Antibody Fv variants against a Thermus lipoyl-binding domain

The target was a lipoyl-binding domain-containing protein from Thermus.

Target sequence: MALKPILMPQLGLTMEEGTFQGFLKGVGEAFRKGEPLFQVETDKALVAVEAEADGVLKEVLAEVGRTYPVGAVLGRYEEVKG

Starting Fv, numbered sequentially along each chain: VH: QVQLQESGPGLVKPSETLSLTCTVSGFSVSKHRLHWVRQAPGKGLEWLGVITTSGRITYNTPFTSRLTISVDTSKNQFSLKLSSVTAADTAVYYCARVEGAALDHWGQGTLVTVSS VL: EIVLTQSPDFQSVTPKEKVTITCRASQSVSSLLHWYQQKPDQSPKLLIKHASTLMSGIPSRFSGSGSGTDFTLTINSLEAEDAATYYCQQSGTTEATFGQGTKLEIK

Folding the sequences together gives this model.
């Protein structure tokens, strides 16, 4: 099945980028919608970003400690129906 | 092998500055959030501060006037200075790293005694 | 500022019995609550991350549950080597806030 991207979110009205602080799951691990999936450091705070769907983490593309623009692909997951 | 090791003087005089270094191996100090935590004899864990991967430093509020945390990426070291120490600062001092939001590796700790 | 309150502060327990330790957060930390074991003269050891994920090498008699503000660490059949102090810690903020600790001793 096609993998879905995990994107750097816009966490504030004027936010242009954030620093990736890592996924809270390993590759191959399942997660549920609403569960914290990764953390992002902004100029204001450390934010835990919740999963938008049930899924399994398949790819980690972002490097911890690197800054990425809003919309950058941080990784990919396989959605699980159900 | 992920390792963290605290080093520094075991005895510090009152009113002076406590200075500790955490030397790490098996990972880069720039790739993980790193914390200092201390524990007075017979007491619980007390968080001191953190340096993030972007270099932002946050101190526990009671320590903001006395505590300095720094990193030396070229030496793979993470340091703490606590000024104007008293006997209340006698503790085992730990450095610890964050992985997956948890403190997954800790140094062995170093006892610092503040005494005349 | 998030405050974590553990209960009990101290418990003397008989081997093979079930032990339950609680941690209450002053505001929600979602599932970003972790449990550590500390034996005398040793560094803390991560037991459970993210409320319920058991770390590799930790015996299956340990388990964790909860979300939001109320969390529980359970030792299902206590063994002598489990005599230690247990701490909860939240990572929903930059601060690594710890509970005050729960000391377990063997009767």
């Amino acid at each position: 099945m096609a993998l879905k991207p995990i994107l750097m979110p816009q966490l504030g009205l004027t936010m242009e980028e954030g620093t990736f602080q890592g996924f809270l799951k390993g590759v191959g691990e399942a997660f549920r919608k609403g569960e914290p999936l990764f953390q992002v450091e902004t100029d204001k705070a450390l934010v835990a970003v919740e999963a938008e769907a049930d899924g399994v983490l398949k790819e980690v593309l972002a490097e911890v400690g690197r800054t990425y623009p809003v919309g950058a692909v941080l990784g990919r997951y396989e959605e699980v129906k159900g | 092998q992920v390792q963290l090791q605290e080093s520094g003087p075991g005895l510090v005089k009152p009113s002076e500055t406590l200075s500790l270094t955490c030397t790490v191996s098996g990972f880069s100090v720039s790739k993980h959030r790193l914390h200092w935590v201390r524990q007075a004899p017979g007491k619980g864990l007390e968080w001191l501060g953190v340096i993030t991967t972007s270099g932002r430093i946050t101190y526990n509020t009671p320590f903001t006037s006395r505590l300095t945390i720094s990193v030396d990426t070229s030496k793979n070291q993470f340091s703490l200075k606590l000024s104007s120490v008293t006997a209340a600062d006698t503790a085992v001092y730990y450095c610890a790293r964050v992985e997956g939001a948890a403190l997954d590796h800790w140094g062995q700790g170093t006892l610092v005694t503040v005494s005349s | 500022e998030i405050v974590l309150t553990q209960s009990p502060d101290f418990q003397s327990v008989t081997p093979k019995e079930k032990v339950t330790i609680t941690c209450r957060a002053s505001q929600s930390v979602s599932s970003l609550l972790h449990w550590y074991q500390q034996k005398p003269d040793q560094s803390p050891k991560l037991l459970i991350k993210h409320a319920s994920t058991l770390m590799s090498g930790i015996p299956s008699r340990f388990s964790g549950s909860g979300s939001g503000t109320d969390f529980t660490l359970t030792i299902n059949s206590l063994e002598a080597e489990d005599a230690a102090t247990y701490y909860c810690q939240q990572s929903g903020t930059t601060e690594a806030t710890f509970g005050q600790g729960t000391k377990l001793e063997i009767k």

Every structure described here, and every gain, loss or lack of change in binding, was computed rather than measured.

1. VH Glu99Leu replaced a CDR-H3 glutamate that had no consistent contact with the target. The substitution was predicted to leave a poorer binder than the starting Fv, which remained the working design. The variant could not be placed reliably on the target, and the contacts offered no explanation for the loss.

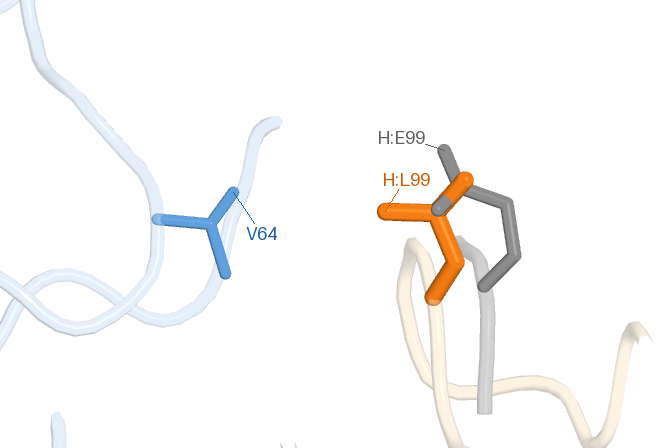
VH Glu99Leu, with the old side chain in gray, the new one in orange and target Val64 in blue. Each close-up shows one of several predicted models, with close polar atoms joined by dashes; the text follows the consensus of the predictions, so the two can differ.

2. VL Leu32Asn + Ser91Ala changed a CDR-L1 leucine that rested against target Pro36 and a CDR-L3 serine whose backbone hydrogen-bonded to target Gln39. Predicted binding was greatly diminished, and the pair was dropped. No dependable binding mode emerged. A polar amide would probably be a poor partner for the proline ring, but the two substitutions were not tested apart.

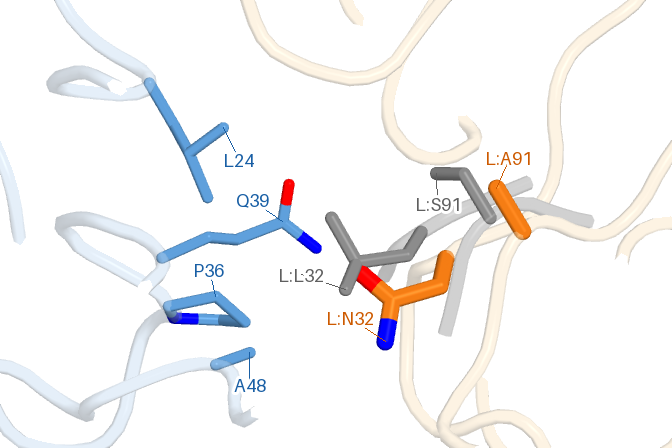
VL Leu32Asn + Ser91Ala, overlaid on the earlier design's pose, with target Leu24, Pro36, Gln39 and Ala48.

3. VH Ala101Ser added a hydroxyl to a CDR-H3 residue that just grazed target Leu24 and Gln39. Afterwards the computed affinity was about the same, and alanine stayed. Serine made the same marginal contacts, suggesting that the hydroxyl fitted but found nothing useful to do.

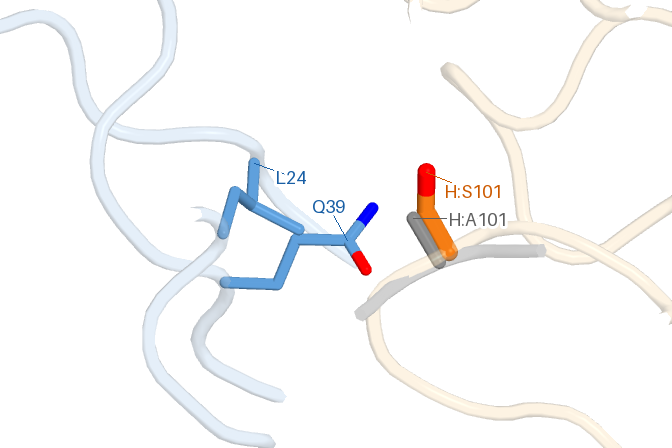
VH Ala101Ser beside target Leu24 and Gln39.

4. VH Arg56Glu reversed a charge in CDR-H2, where arginine formed a salt bridge with target Glu41 and lay against target Asp43, hydrogen-bonding to its backbone. The variant was expected to bind less strongly than the working design and was set aside. Its position on the target was uncertain, but glutamate would presumably forfeit both polar interactions and be repelled by the two acids.

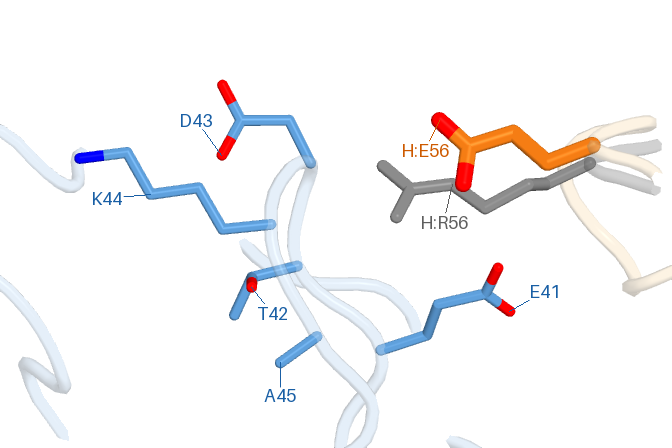
VH Arg56Glu with the target segment from Glu41 to Ala45.

5. VL Thr94Trp put a large aromatic side chain in CDR-L3, where threonine had scarcely reached target Leu46. This was predicted to make a better binder, and the variant became the working design. Tryptophan lay across Gln21, Glu41 and Leu46 on the target's strands. The added buried surface apparently outweighed the loss of two interactions: VH Thr52 no longer touched or hydrogen-bonded to target Glu41, and VH Thr53 left target Gly65.

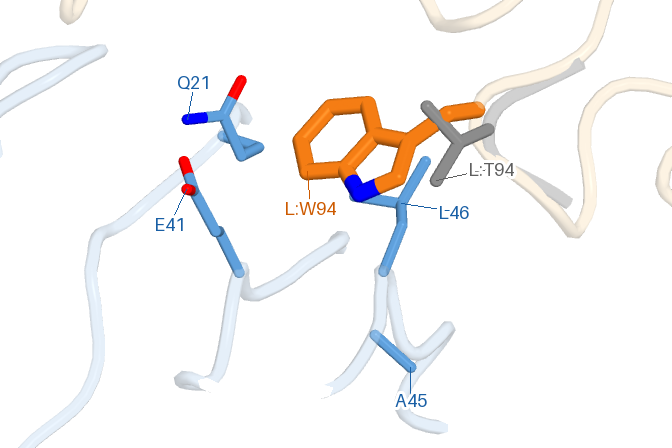
VL Thr94Trp with target Gln21, Glu41, Ala45 and Leu46.

6. VH Arg33Val + VL Thr53Gln replaced a CDR-H1 arginine hydrogen-bonded to target Gln39 and a CDR-L2 threonine at the fringe of target Lys25. Modelled binding was diminished, so neither was kept. The complex had no well-defined arrangement. Since a valine side chain cannot supply that hydrogen bond, losing the arginine seemed the likelier cause, though it was not isolated.

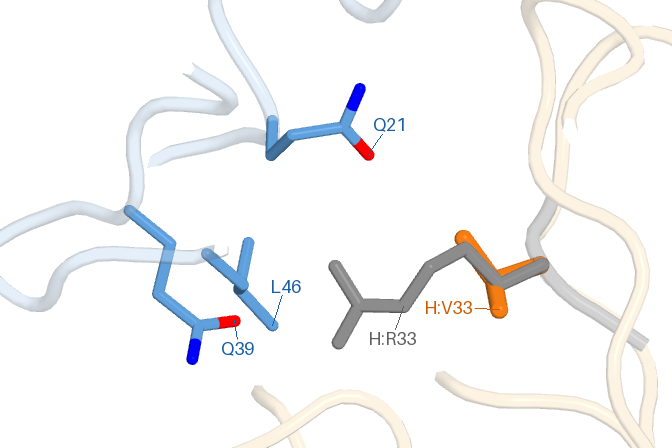
VH Arg33Val, overlaid on the earlier design's pose, with target Gln21, Gln39 and Leu46.

7. VH Gly100Gln gave a side chain to a CDR-H3 position that had only brushed target Phe23 and Leu24. With it the predicted affinity was much higher, and glutamine entered the working design. It settled against Leu24 and Lys25 in that target loop. No new hydrogen bond appeared, so the gain probably came from covering surface that glycine could not reach.

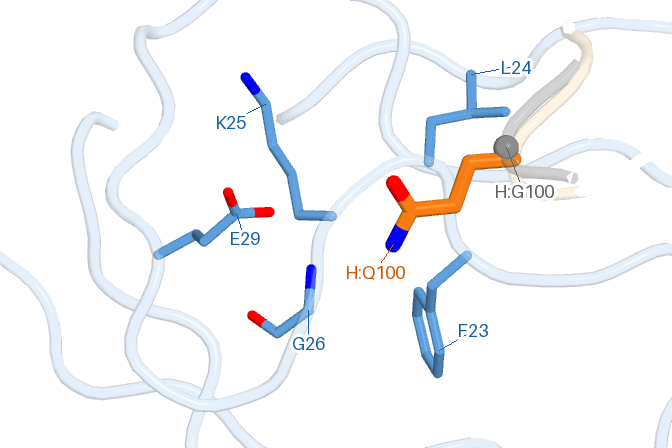
VH Gly100Gln with target Phe23, Leu24, Lys25, Gly26 and Glu29.

8. VH Gln100Lys + VL Ser30Val exchanged that glutamine, lying against target Leu24 and Lys25, and a CDR-L1 serine in slight contact with target Pro36. The variant was computed to bind about as strongly as the working design and was not adopted. Lysine kept both of glutamine's partners, valine met the proline more fully, and VH Arg33 gained a hydrogen bond to target Gln21. Unless opposing effects cancelled, reach mattered more than charge at VH position 100.

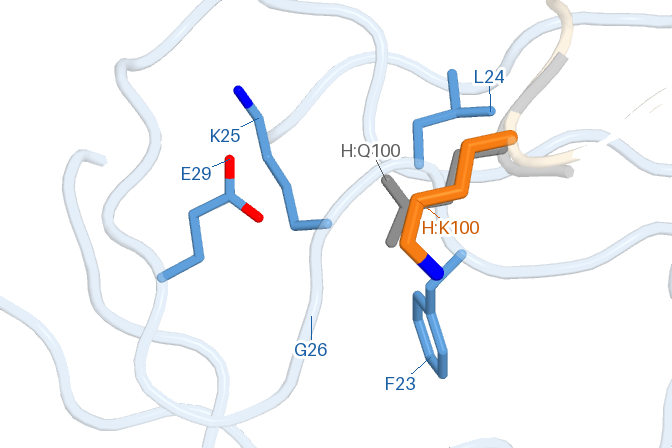
VH Gln100Lys with target Phe23, Leu24, Lys25, Gly26 and Glu29.

9. VL Gly92Tyr replaced a CDR-L3 glycine that skimmed target Gln39 and Leu46. The prediction was for a better binder, and tyrosine was carried forward. It rested on target Ala48, while over in CDR-H2, VH Arg56 gained a hydrogen bond to the backbone of target Thr42. The benefit could have come from the local contact or from a small adjustment of the whole interface.

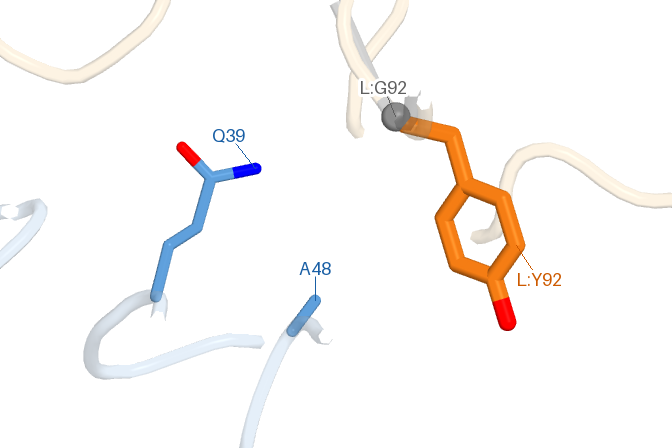
VL Gly92Tyr beside target Gln39 and Ala48.

10. VL Tyr92Met traded the ring on target Ala48 for a flexible, nonpolar side chain. Predicted binding was essentially unaffected, and tyrosine was retained. Methionine made only glancing contact with target Leu46 and Ala48, which argued that a close aromatic fit was not required here.

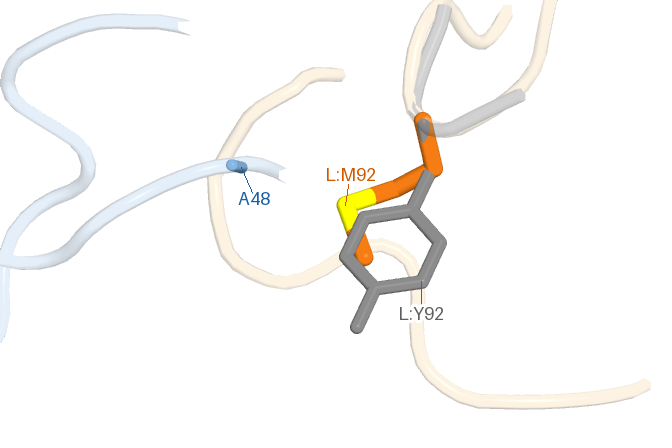
VL Tyr92Met beside target Ala48.

11. VL Ser91Gly + Trp94Phe trimmed two CDR-L3 residues: the serine bonded through its backbone to target Gln39, and the tryptophan covering target Gln21, Glu41 and Leu46. The computed affinity rose, and both joined the working design. Glycine preserved the backbone hydrogen bond, phenylalanine sat against target Glu41, Ala45 and Leu46, and VL Leu32 now reached target Leu24. The smaller residues may have let VL seat more snugly, although neither could be credited alone.

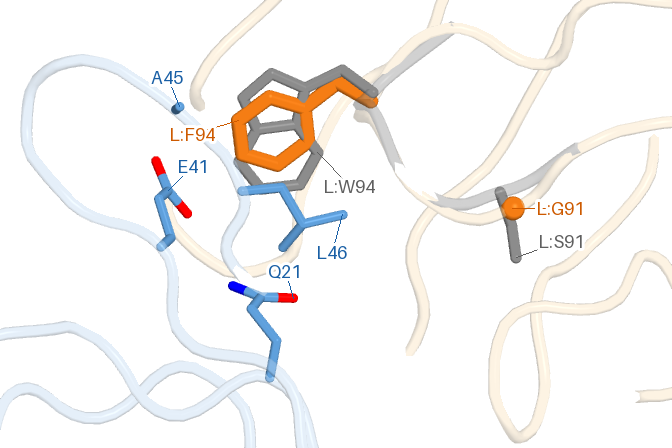
VL Ser91Gly + Trp94Phe with target Gln21, Glu41, Ala45 and Leu46.

12. VL Ser31Val + Gly91Tyr enlarged a CDR-L1 serine that lightly touched target Pro36 and the glycine hydrogen-bonded to target Gln39. The variant was predicted to bind far less strongly than the working design and was discarded. Valine leaned on the proline, and tyrosine kept the backbone bond while adding contact with target Leu46. However, VH Arg33 lost its hydrogen bond to target Gln21, as did VH Arg56 to the backbone of target Asp43. Extra bulk in VL, perhaps mainly the tyrosine, may have shifted VH away from its partners.

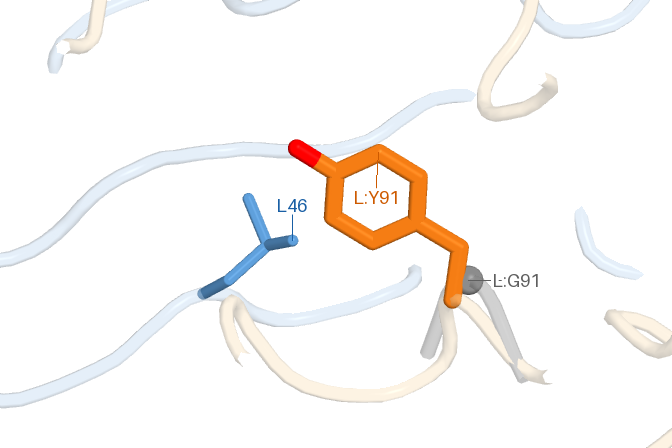
VL Gly91Tyr beside target Leu46.

13. VL Ser30Phe introduced a ring where serine had only grazed target Pro36. It was predicted to give a poorer binder, so serine stayed. Phenylalanine did lie against the proline, and the contacts did not account for the decline. Valine had also made that contact, in variant 8, with no net gain, so reaching the proline from here seemed to be worth little.

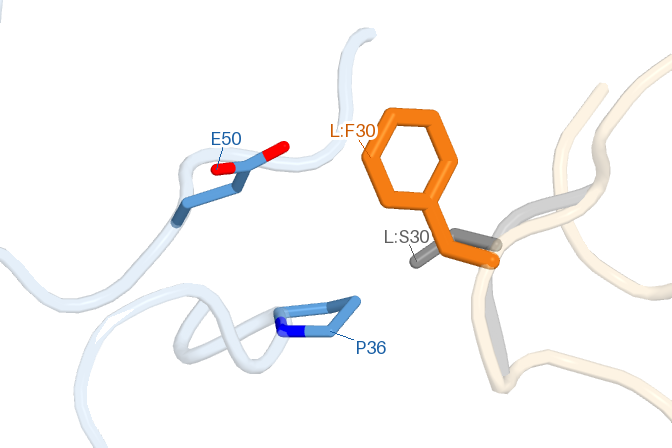
VL Ser30Phe with target Pro36 and Glu50.

14. VL Tyr92Gly removed the side chain resting on target Ala48, restoring the starting residue. Modelled binding hardly changed, and the working design kept tyrosine. Glycine again skimmed target Gln39 and Leu46, and VL Leu32 lost its contact with target Leu24. The advantage seen in variant 9 may therefore have depended on the neighbouring VL residues 91 and 94, both since replaced.

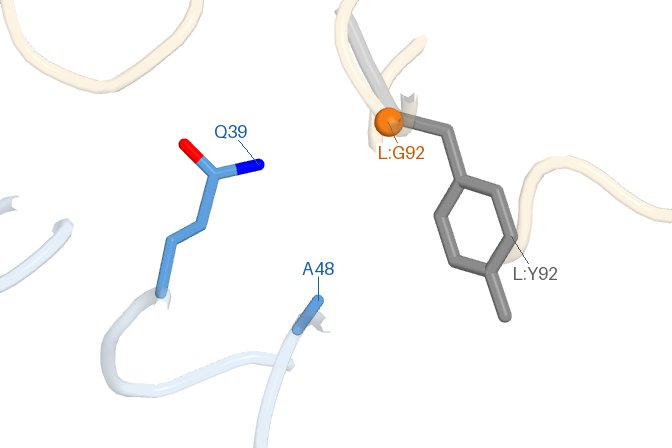
VL Tyr92Gly beside target Gln39 and Ala48.

15. VL Tyr92Leu put a branched aliphatic residue in place of the same tyrosine on target Ala48. The expected affinity stayed about level, and leucine was not taken up. It touched target Gln39, Leu46 and Ala48 only lightly, consistent with a position that contributed little in this background.

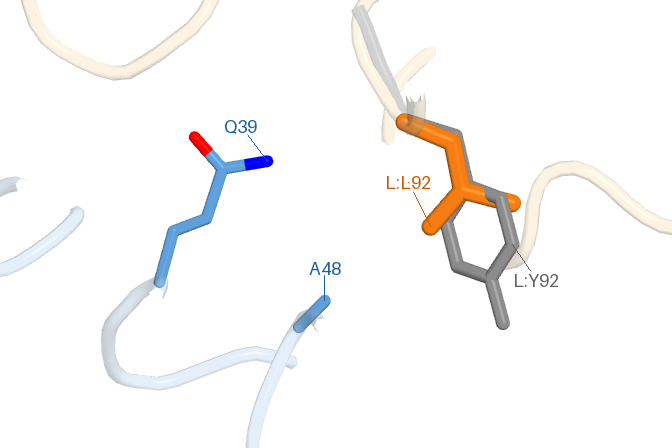
VL Tyr92Leu beside target Gln39 and Ala48.

16. VH Ala101Phe + VL Leu32Met changed the alanine bordering target Leu24 and Gln39 and the leucine seated against target Leu24 and Pro36. The variant was computed to bind much less strongly than the working design and was rejected. It gave no trustworthy model of the complex. Phenylalanine may have overfilled a space that accepted alanine or serine, or methionine may have fitted less well than leucine.

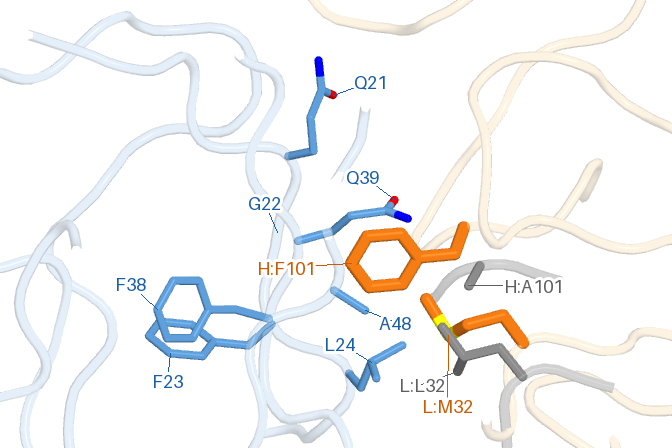
VH Ala101Phe + VL Leu32Met with target Gln21 to Leu24, Phe38, Gln39 and Ala48.

17. VH Ser54Asp + VL Phe94Val altered two partners of target Glu41: a CDR-H2 serine hydrogen-bonded to it, and the phenylalanine that also covered target Ala45 and Leu46. The predicted affinity fell sharply, leaving the working design as it was. Aspartate brought a negative charge close to that glutamate, valine kept just a trace of contact with target Leu46, and VH Arg33 lost its hydrogen bond to target Gln21. Repulsion and lost packing were both plausible causes.

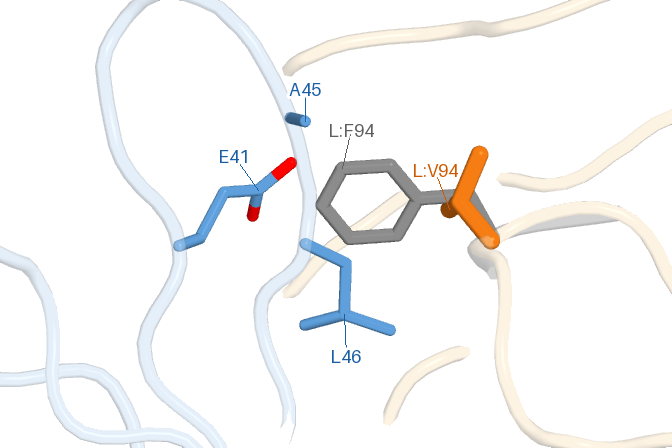
VL Phe94Val with target Glu41, Ala45 and Leu46.

The best design overall was variant 11, which was predicted to bind far better than the starting Fv. It differed from the start by VH Gly100Gln and VL Ser91Gly + Gly92Tyr + Thr94Phe.

Final sequence: VH: QVQLQESGPGLVKPSETLSLTCTVSGFSVSKHRLHWVRQAPGKGLEWLGVITTSGRITYNTPFTSRLTISVDTSKNQFSLKLSSVTAADTAVYYCARVEQAALDHWGQGTLVTVSS VL: EIVLTQSPDFQSVTPKEKVTITCRASQSVSSLLHWYQQKPDQSPKLLIKHASTLMSGIPSRFSGSGSGTDFTLTINSLEAEDAATYYCQQGYTFEATFGQGTKLEIK

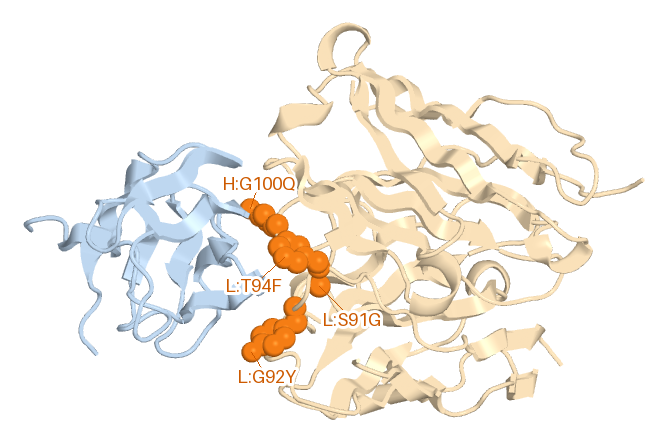
The final complex, with the target in pale blue, the Fv in pale orange and the side chains that differ from the start as orange spheres.

For this target, the predictions favored side chains that covered two patches. One was an aromatic ring at VL 94 over target Glu41 and Leu46, the best combination being phenylalanine with glycine at VL 91, whose backbone held target Gln39. The other was a long side chain at VH 100, glutamine or apparently lysine, against target Leu24. VL Leu32 and His50 also met that leucine, with VL Leu32 extending to target Pro36. VL 92 was permissive: tyrosine helped at first, but methionine, glycine and leucine each later matched it.

The predictions also favored keeping the hydrogen-bond donors of VH. In the final model, VH Arg56 and Ser54 engaged target Glu41, and that arginine also bonded to the target backbone from Thr42 to Lys44. VH Arg33 bonded to target Gln21 and Gln39, and VH Thr53 to target Gln21.

The single substitutions to avoid were glutamate at VH 56, leucine at VH 99 and phenylalanine at VL 30. Paired substitutions argued, less directly, against an acid at VH 54, bulk at VL 91 or VH 101, a small residue at VL 94, and replacing VH Arg33 or VL Leu32. An added contact did not by itself ensure stronger predicted binding, and had to be weighed against what changed elsewhere in the interface.